Target, a DUF3467 domain-containing protein from Alphaproteobacteria (possibly a single domain of it): MKNGDADASAGPQGEAARRDSTIEWDDAGMATNFANVVNIQGTREQIELFFGTNRTWNIKDDAALRVELTNRMILTPLAAKRLHAILTRVLREYEQRHGALKVDGG

Starting minibinder, 81 residues: MKVEVSIRLFFGPEAALLEIAITEVDDEGDFYVNALLIGFPASVDKDGLKRFARRQMRRAIRKYGTDPDIDSTFRLEFYEN

Predicted structure:
Amino acid sequence: MKNGDADASAGPQGEAARRDSTIEWDDAGMATNFANVVNIQGTREQIELFFGTNRTWNIKDDAALRVELTNRMILTPLAAKRLHAILTRVLREYEQRHGALKVDGG
Amino acid sequence: MKVEVSIRLFFGPEAALLEIAITEVDDEGDFYVNALLIGFPASVDKDGLKRFARRQMRRAIRKYGTDPDIDSTFRLEFYEN
């Protein structure tokens, strides 16, 4: 998309990064976390994204699920809408190459 | 106030996913959405997870469905892949 014309904006670990790039990425303070839990909360003013891990593997006894939250991001509604569009495009490319992801079997 | 509660389980080859989504709209038209997605290994006890989802739906119905001032809708769905 934005990288189709310029090879300088591939992201923090992208192959298109060069010295004459118009974007300089600093990932020295970046943490990497696995997340199998996502919670999204939206109001008129903002969209919050919570990420974490499900640490409960035994669900036999009505005990509450234990989730460790590791990240909370707050986006404006417009930024969240752009994120939705970008993620949708990435998943479309994924499914073209690797097969459909069935999330609505209704 | 209007409330919609949706709980969905997806059982796929790589993982099981539990989705719980609540949409609330108050009498003045302001809204709140809370959507939760929780992943489990594909080896998770499916019957146990289904029972958990049913309990969560019963809790939602007790919370919202017994209040005459709340117009509520509830959906519980299971999907196998």

The site centers on a target strand running from Asn36 to Thr43. The binder's third strand pairs with it through backbone hydrogen bonds, and binder Asp30 forms a salt bridge with target Arg44. The binder also contacts target Asn54, a loop carrying Ile59 and Leu65, and the tail from Lys102 to Gly106. All structures and changes in binding described here are computed predictions, unconfirmed by measurement. Every swap is in the binder, and each candidate is compared with the working design, the best so far.

The candidate p.Phe10Tyr + p.Phe52Gln is favored by the calculation. On the binder's first strand, Phe10 lay against target Val103 and Asp104; Tyr10 packs against Lys102 and Val103 and hydrogen-bonds to the Lys102 backbone. On the helix, Gln52 keeps the old contact with target Leu65, adds Ile59 and hydrogen-bonds to the Ala63 backbone. Polar groups plausibly suit these exposed loop backbones, though neither swap is tested alone. Both enter the working design.

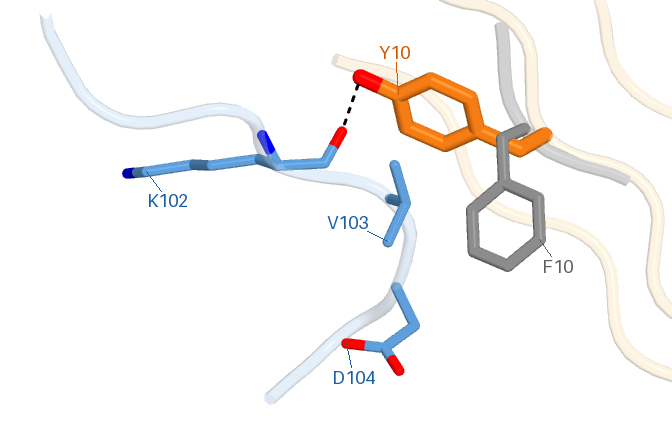
The p.Phe10Tyr swap beside target Lys102, Val103 and Asp104, with the old side chain gray, the new one orange and target residues blue. Here and below, any dashes link polar atoms that lie close in one sampled model; only those that persist from model to model count as bonds in the text.

With p.Phe31Val + p.Phe40Ile + p.Leu49His, the candidate is strongly disfavored. Binder Phe31 had rested on target Thr43 and Arg44, Phe40 on Asn54, and Leu49 on Ile59. No reliable bound arrangement emerges now. Losing aromatic surface at both ends of the pairing strand may matter, as may the more polar histidine.

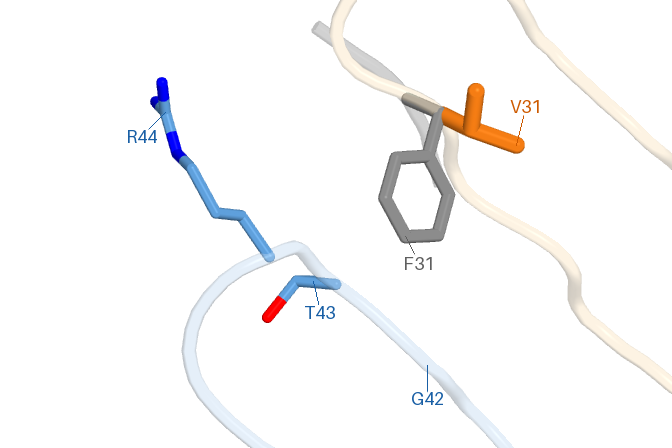
The p.Phe31Val swap, overlaid on the earlier design's pose, near target Gly42, Thr43 and Arg44.

The calculation favors p.Gly39Gln. This pairing-strand position keeps its backbone hydrogen bonds to target Asn36 and Asn54, and the new side chain packs against Asn36. Glutamine also suits a strand better than flexible glycine, so it may steady the pairing. The swap is carried forward.

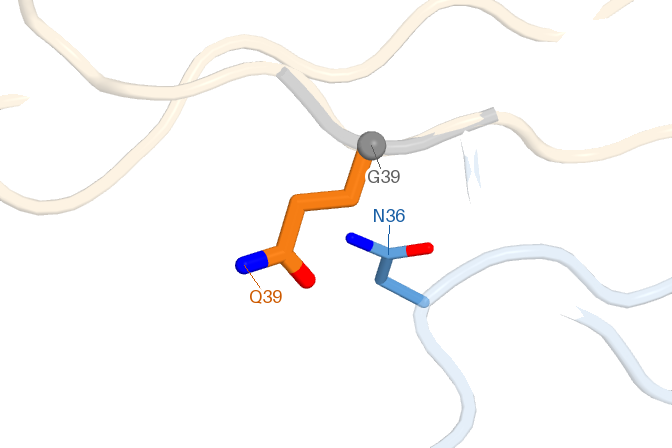
The p.Gly39Gln swap beside target Asn36.

The combination p.Phe31Met + p.Tyr32Trp + p.Gln39His is disfavored. Met31 only grazes the target Thr43 and Arg44 that phenylalanine covered, and Trp32 loses tyrosine's hydrogen bond and packing with target Gln41. His39 makes the same contacts as glutamine, so the looser fit at positions 31 and 32 is the likelier cause.

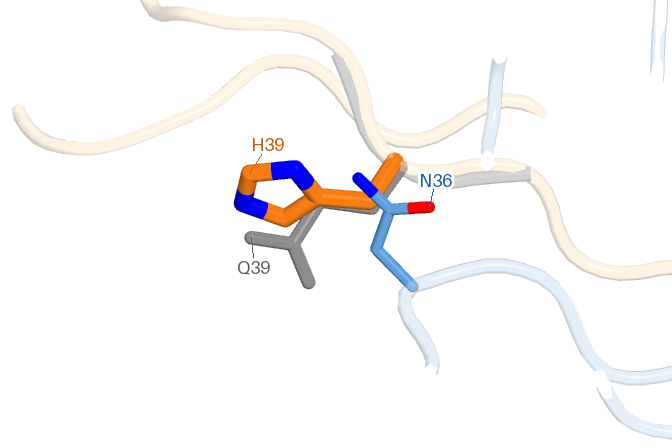
The p.Gln39His swap beside target Asn36.

For p.Gly29Glu + p.Arg51Thr, the calculation is essentially indifferent. Binder position 29 makes no lasting target contact with either residue. Thr51 gives up the helix's salt bridge to target Asp61, while binder Asp45 gains one with target Lys60. The bridges may offset each other, or both may count for little. The working design stands.

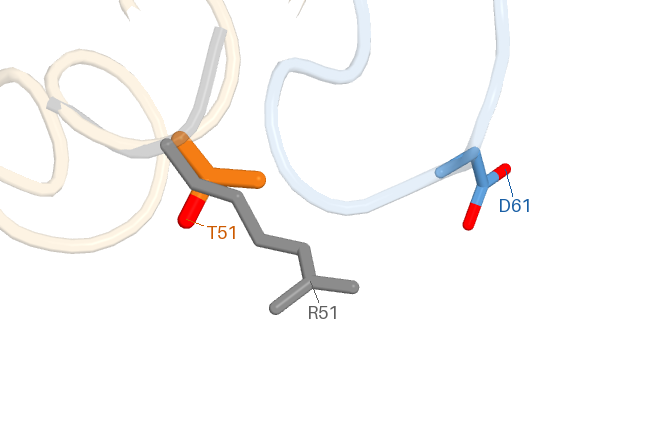
The p.Arg51Thr swap near target Asp61.

The calculation disfavors p.Phe31Tyr + p.Ala35Gly + p.Leu49Ile. Tyr31 still packs on target Thr43 and Arg44, and Gly35 retains the backbone bonds to Asn39 and Ile40. Ile49, however, makes only slight contact with target Ile59, where leucine packed. That loss, or glycine's flexibility in mid-strand, could outweigh a new hydrogen bond from binder Arg55 to the target Asp62 backbone.

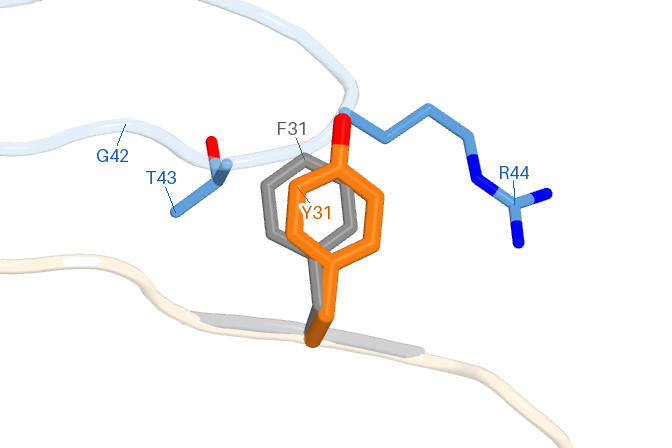
The p.Phe31Tyr swap beside target Gly42, Thr43 and Arg44.

The candidate p.Tyr32Asp + p.Asp45Leu + p.Arg51Ser is heavily disfavored. Binder Tyr32 had hydrogen-bonded and packed with target Gln41, Asp45 had brushed Ile59, and Arg51 had paired with Asp61. The candidate has no dependable modelled pose. Since Arg51 was replaced earlier without net cost, suspicion falls more on the other swaps, especially the short, strand-averse aspartate at 32.

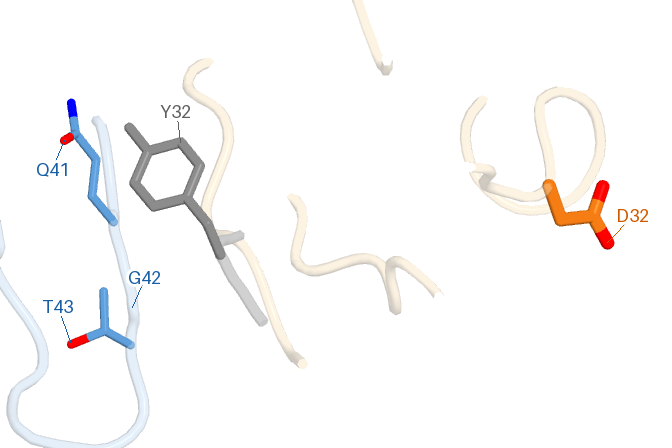
The p.Tyr32Asp swap, overlaid on the earlier design's pose, near target Gln41, Gly42 and Thr43.

Next, p.Val44Leu + p.Arg51Thr is disfavored by the calculation. In a binder loop, Leu44 packs against the target Ile59 that valine hardly reached, while Thr51 again forfeits the bridge to Asp61. Leucine may fit its loop poorly, or the lost bridge may go uncompensated this time; the contacts do not settle it.

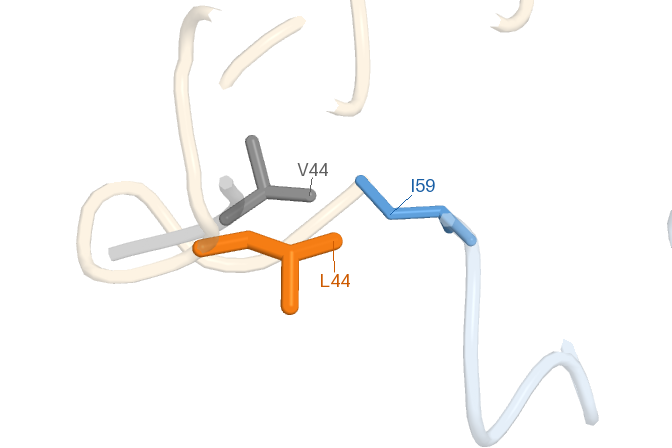
The p.Val44Leu swap beside target Ile59.

The swap p.Tyr79Phe is neither favored nor disfavored. On the binder's fourth strand, either ring packs against target Asp104, suggesting that the hydroxyl adds little. Binder Ile38 and Gln56 gain contact with target Leu65, and Asp45 bridges to Lys60, without net benefit. Tyr79 stays.

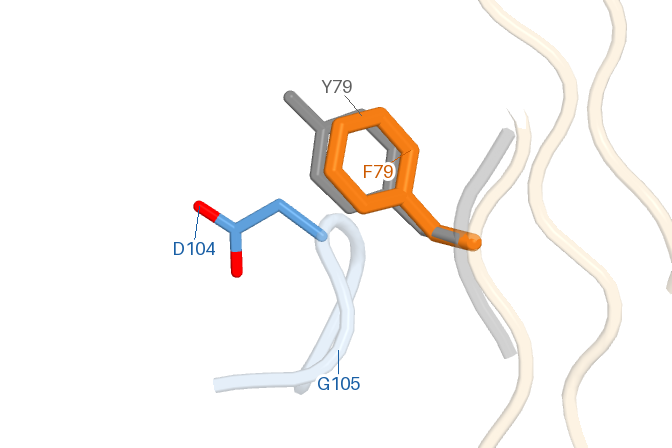
The p.Tyr79Phe swap near target Asp104 and Gly105.

The swap p.Leu37Met is favored by the calculation. Leucine engaged target Val38 through backbone hydrogen bonding; methionine preserves that and also packs against it. Its long, unbranched side chain probably reaches a hydrophobic surface that leucine misses. Met37 joins the working design.

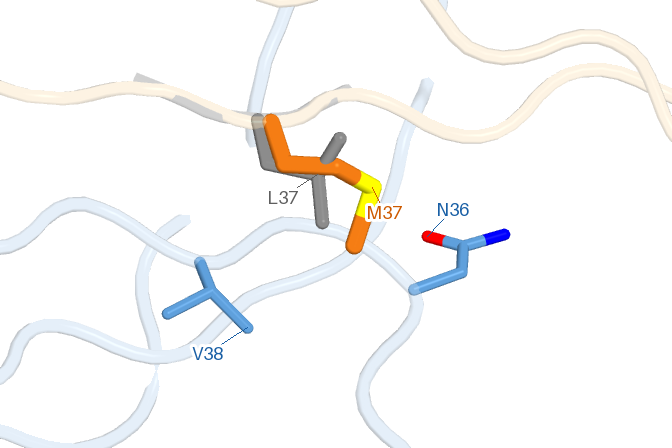
The p.Leu37Met swap beside target Asn36 and Val38.

With p.Ser43Asp, the calculation sees no real change. Neither residue at this binder loop position holds a target contact, so the added charge has no evident partner. Binder Arg55 picks up packing with target Asp62, to no clear effect, and Ser43 is retained.

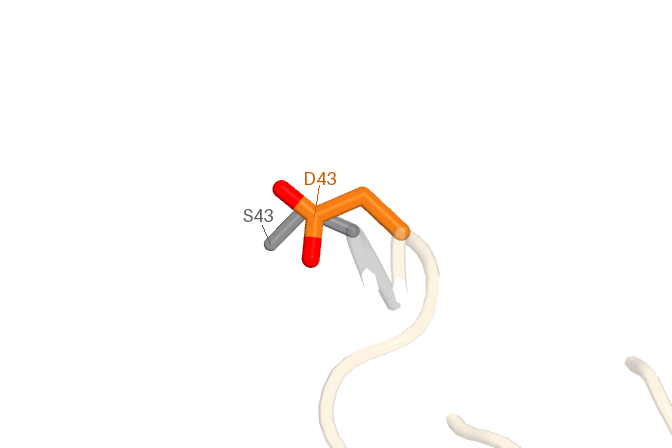
The p.Ser43Asp swap, with no target residue close enough to be drawn.

The pair p.Leu17Ile + p.Leu36Phe comes out disfavored. On the binder's second strand, Ile17 scarcely reaches the target Val103 that leucine packed against. Phe36 still lies on target Asn39, but neighboring Ala35 loses its backbone bond to that residue. These losses seem to outweigh new packing of binder Met37 on target Asn36 and Val37, and of Pro41 on Trp57.

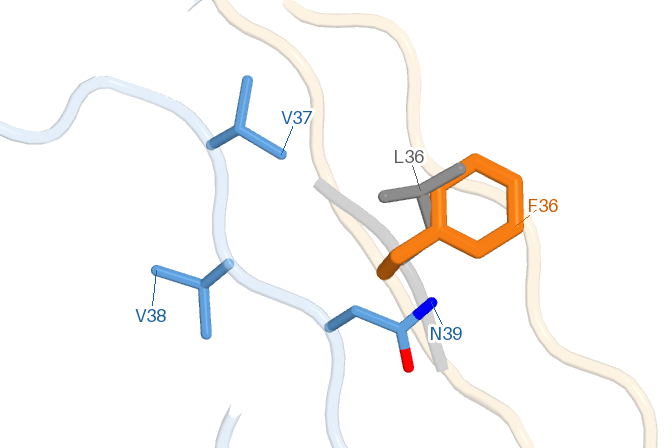
The p.Leu36Phe swap beside target Val37, Val38 and Asn39.

The calculation strongly disfavors p.Val33Gln + p.Leu36Gly. Gln33 keeps the backbone pairing with target Gly42, but Gly36 loses leucine's packing on Asn39. Binder Ala35 again loses its bond to Asn39, and Met37 no longer packs on target Val38, although Val44 gains contact with Ile59. Both larger and smaller residues at 36 thus accompany a disturbed pairing, hinting that leucine's size fits.

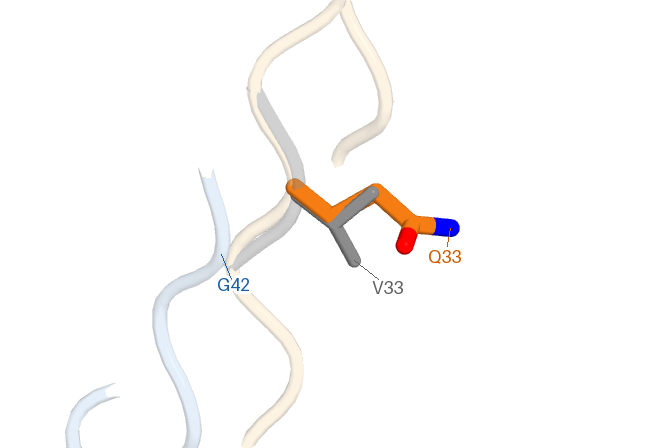
The p.Val33Gln swap beside target Gly42.

The candidate p.Val33Ile + p.Phe40Leu is disfavored by a wide margin. Ile33 maintains the backbone bond to target Gly42. Phe40 had spanned target Asn54, Ile59 and Leu65, whereas Leu40 only skims Asn54 and Ile59. The broad ring probably fills this space better, although a cost from Ile33 cannot be excluded.

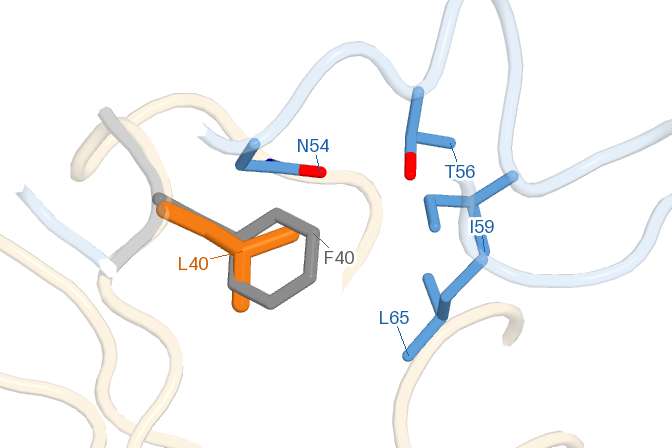
The p.Phe40Leu swap near target Asn54, Thr56, Ile59 and Leu65.

For p.Gln56Phe, the outcome is about even. The helix's new ring packs on target Leu65, which glutamine only grazed. Binder Val44 and Arg51 gain packing with target Ile59 and Asp61, while Tyr79 loses it with Asp104. Extra hydrophobic contact here brings no net predicted gain, and Gln56 remains.

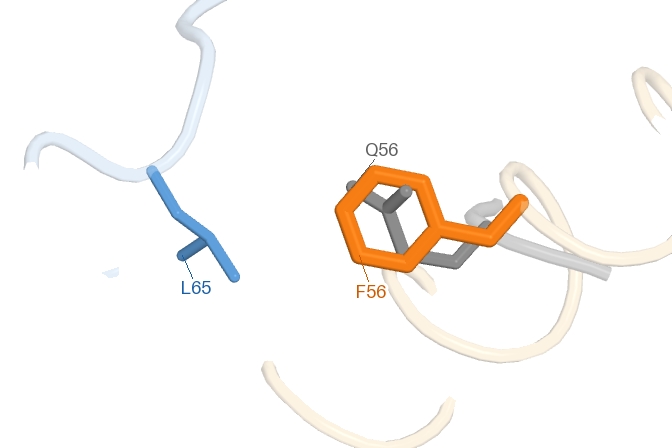
The p.Gln56Phe swap beside target Leu65.

The calculation has no preference over p.Gly48Ala. Alanine's methyl group turns a glancing contact between the helix and target Ile59 into packing, and binder Arg55 meets target Asp62. The added surface is perhaps too small to matter, and the swap is not kept.

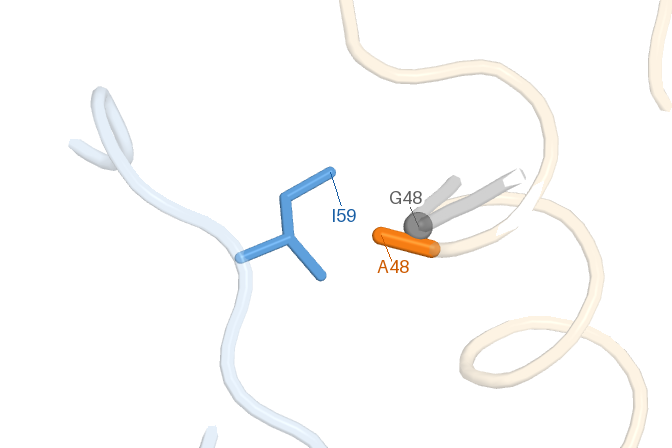
The p.Gly48Ala swap beside target Ile59.

The combination p.Ile22Arg + p.Tyr79Arg + p.Asn81Asp is favored. Binder position 22 has no lasting target contact before or after. Arg79 replaces ring packing on target Asp104 and Gly105 with a hydrogen bond to the Asp104 backbone. Asp81 forms a salt bridge with target Lys102, which asparagine hardly touched. Binder Pro13 now packs on Lys102, while Tyr10 loses its hydrogen bond there. Polar partners plausibly suit this charged tail, though no swap can be credited alone. All three are adopted.

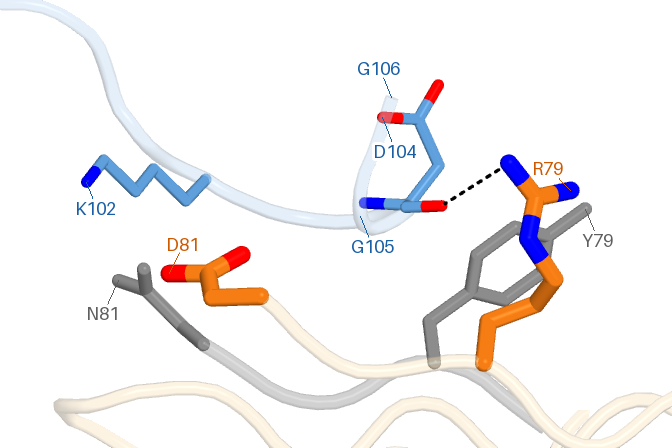
The p.Tyr79Arg + p.Asn81Asp swaps near target Lys102, Asp104, Gly105 and Gly106.

The best design overall carries p.Phe10Tyr + p.Ile22Arg + p.Leu37Met + p.Gly39Gln + p.Phe52Gln + p.Tyr79Arg + p.Asn81Asp. The calculation favors it strongly over the start and predicts its interface with confidence.

Final sequence: MKVEVSIRLYFGPEAALLEIARTEVDDEGDFYVNALMIQFPASVDKDGLKRQARRQMRRAIRKYGTDPDIDSTFRLEFRED

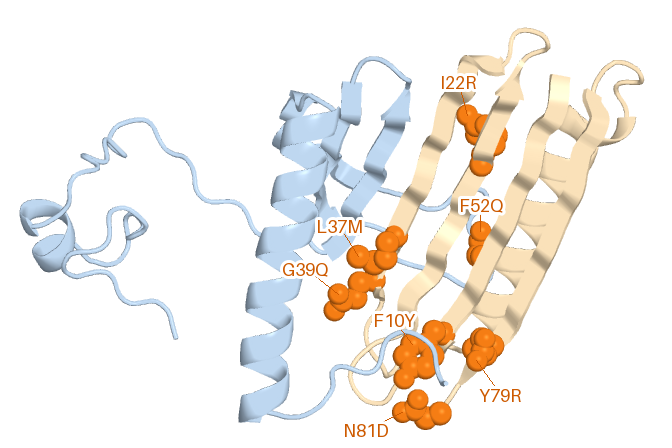
The whole final complex, with the target pale blue, the binder pale orange and side chains that differ from the start shown as orange spheres.

For this target, the predictions favor a binder strand paired along Asn36 to Gly42, with side chains that reinforce the pairing. The clearest evidence is for flexible, hydrophobic Met37 against target Val38 and polar Gln39 against target Asn36, each tested alone. Combined swaps support keeping binder Phe31 against Thr43 and Arg44, Tyr32 against Gln41, Leu36 against Asn39, and Phe40 against Asn54 and Ile59. Binder Asp30 supplies a negative charge for Arg44, though it is never varied.

Beside the strand, the favored design meets the target's Ile59 loop with hydrophobic Leu49 and polar Gln52. It holds the target's tail with Tyr10 and Leu17 for packing, Arg79 for the Asp104 backbone, and acidic Asp81 for Lys102. The predictions argue against shrinking the pairing strand's aromatic residues, putting glycine in its middle or resizing Leu36, although each warning comes from combined swaps. They offer no reward for simply adding hydrophobic contact around target Ile59 and Leu65.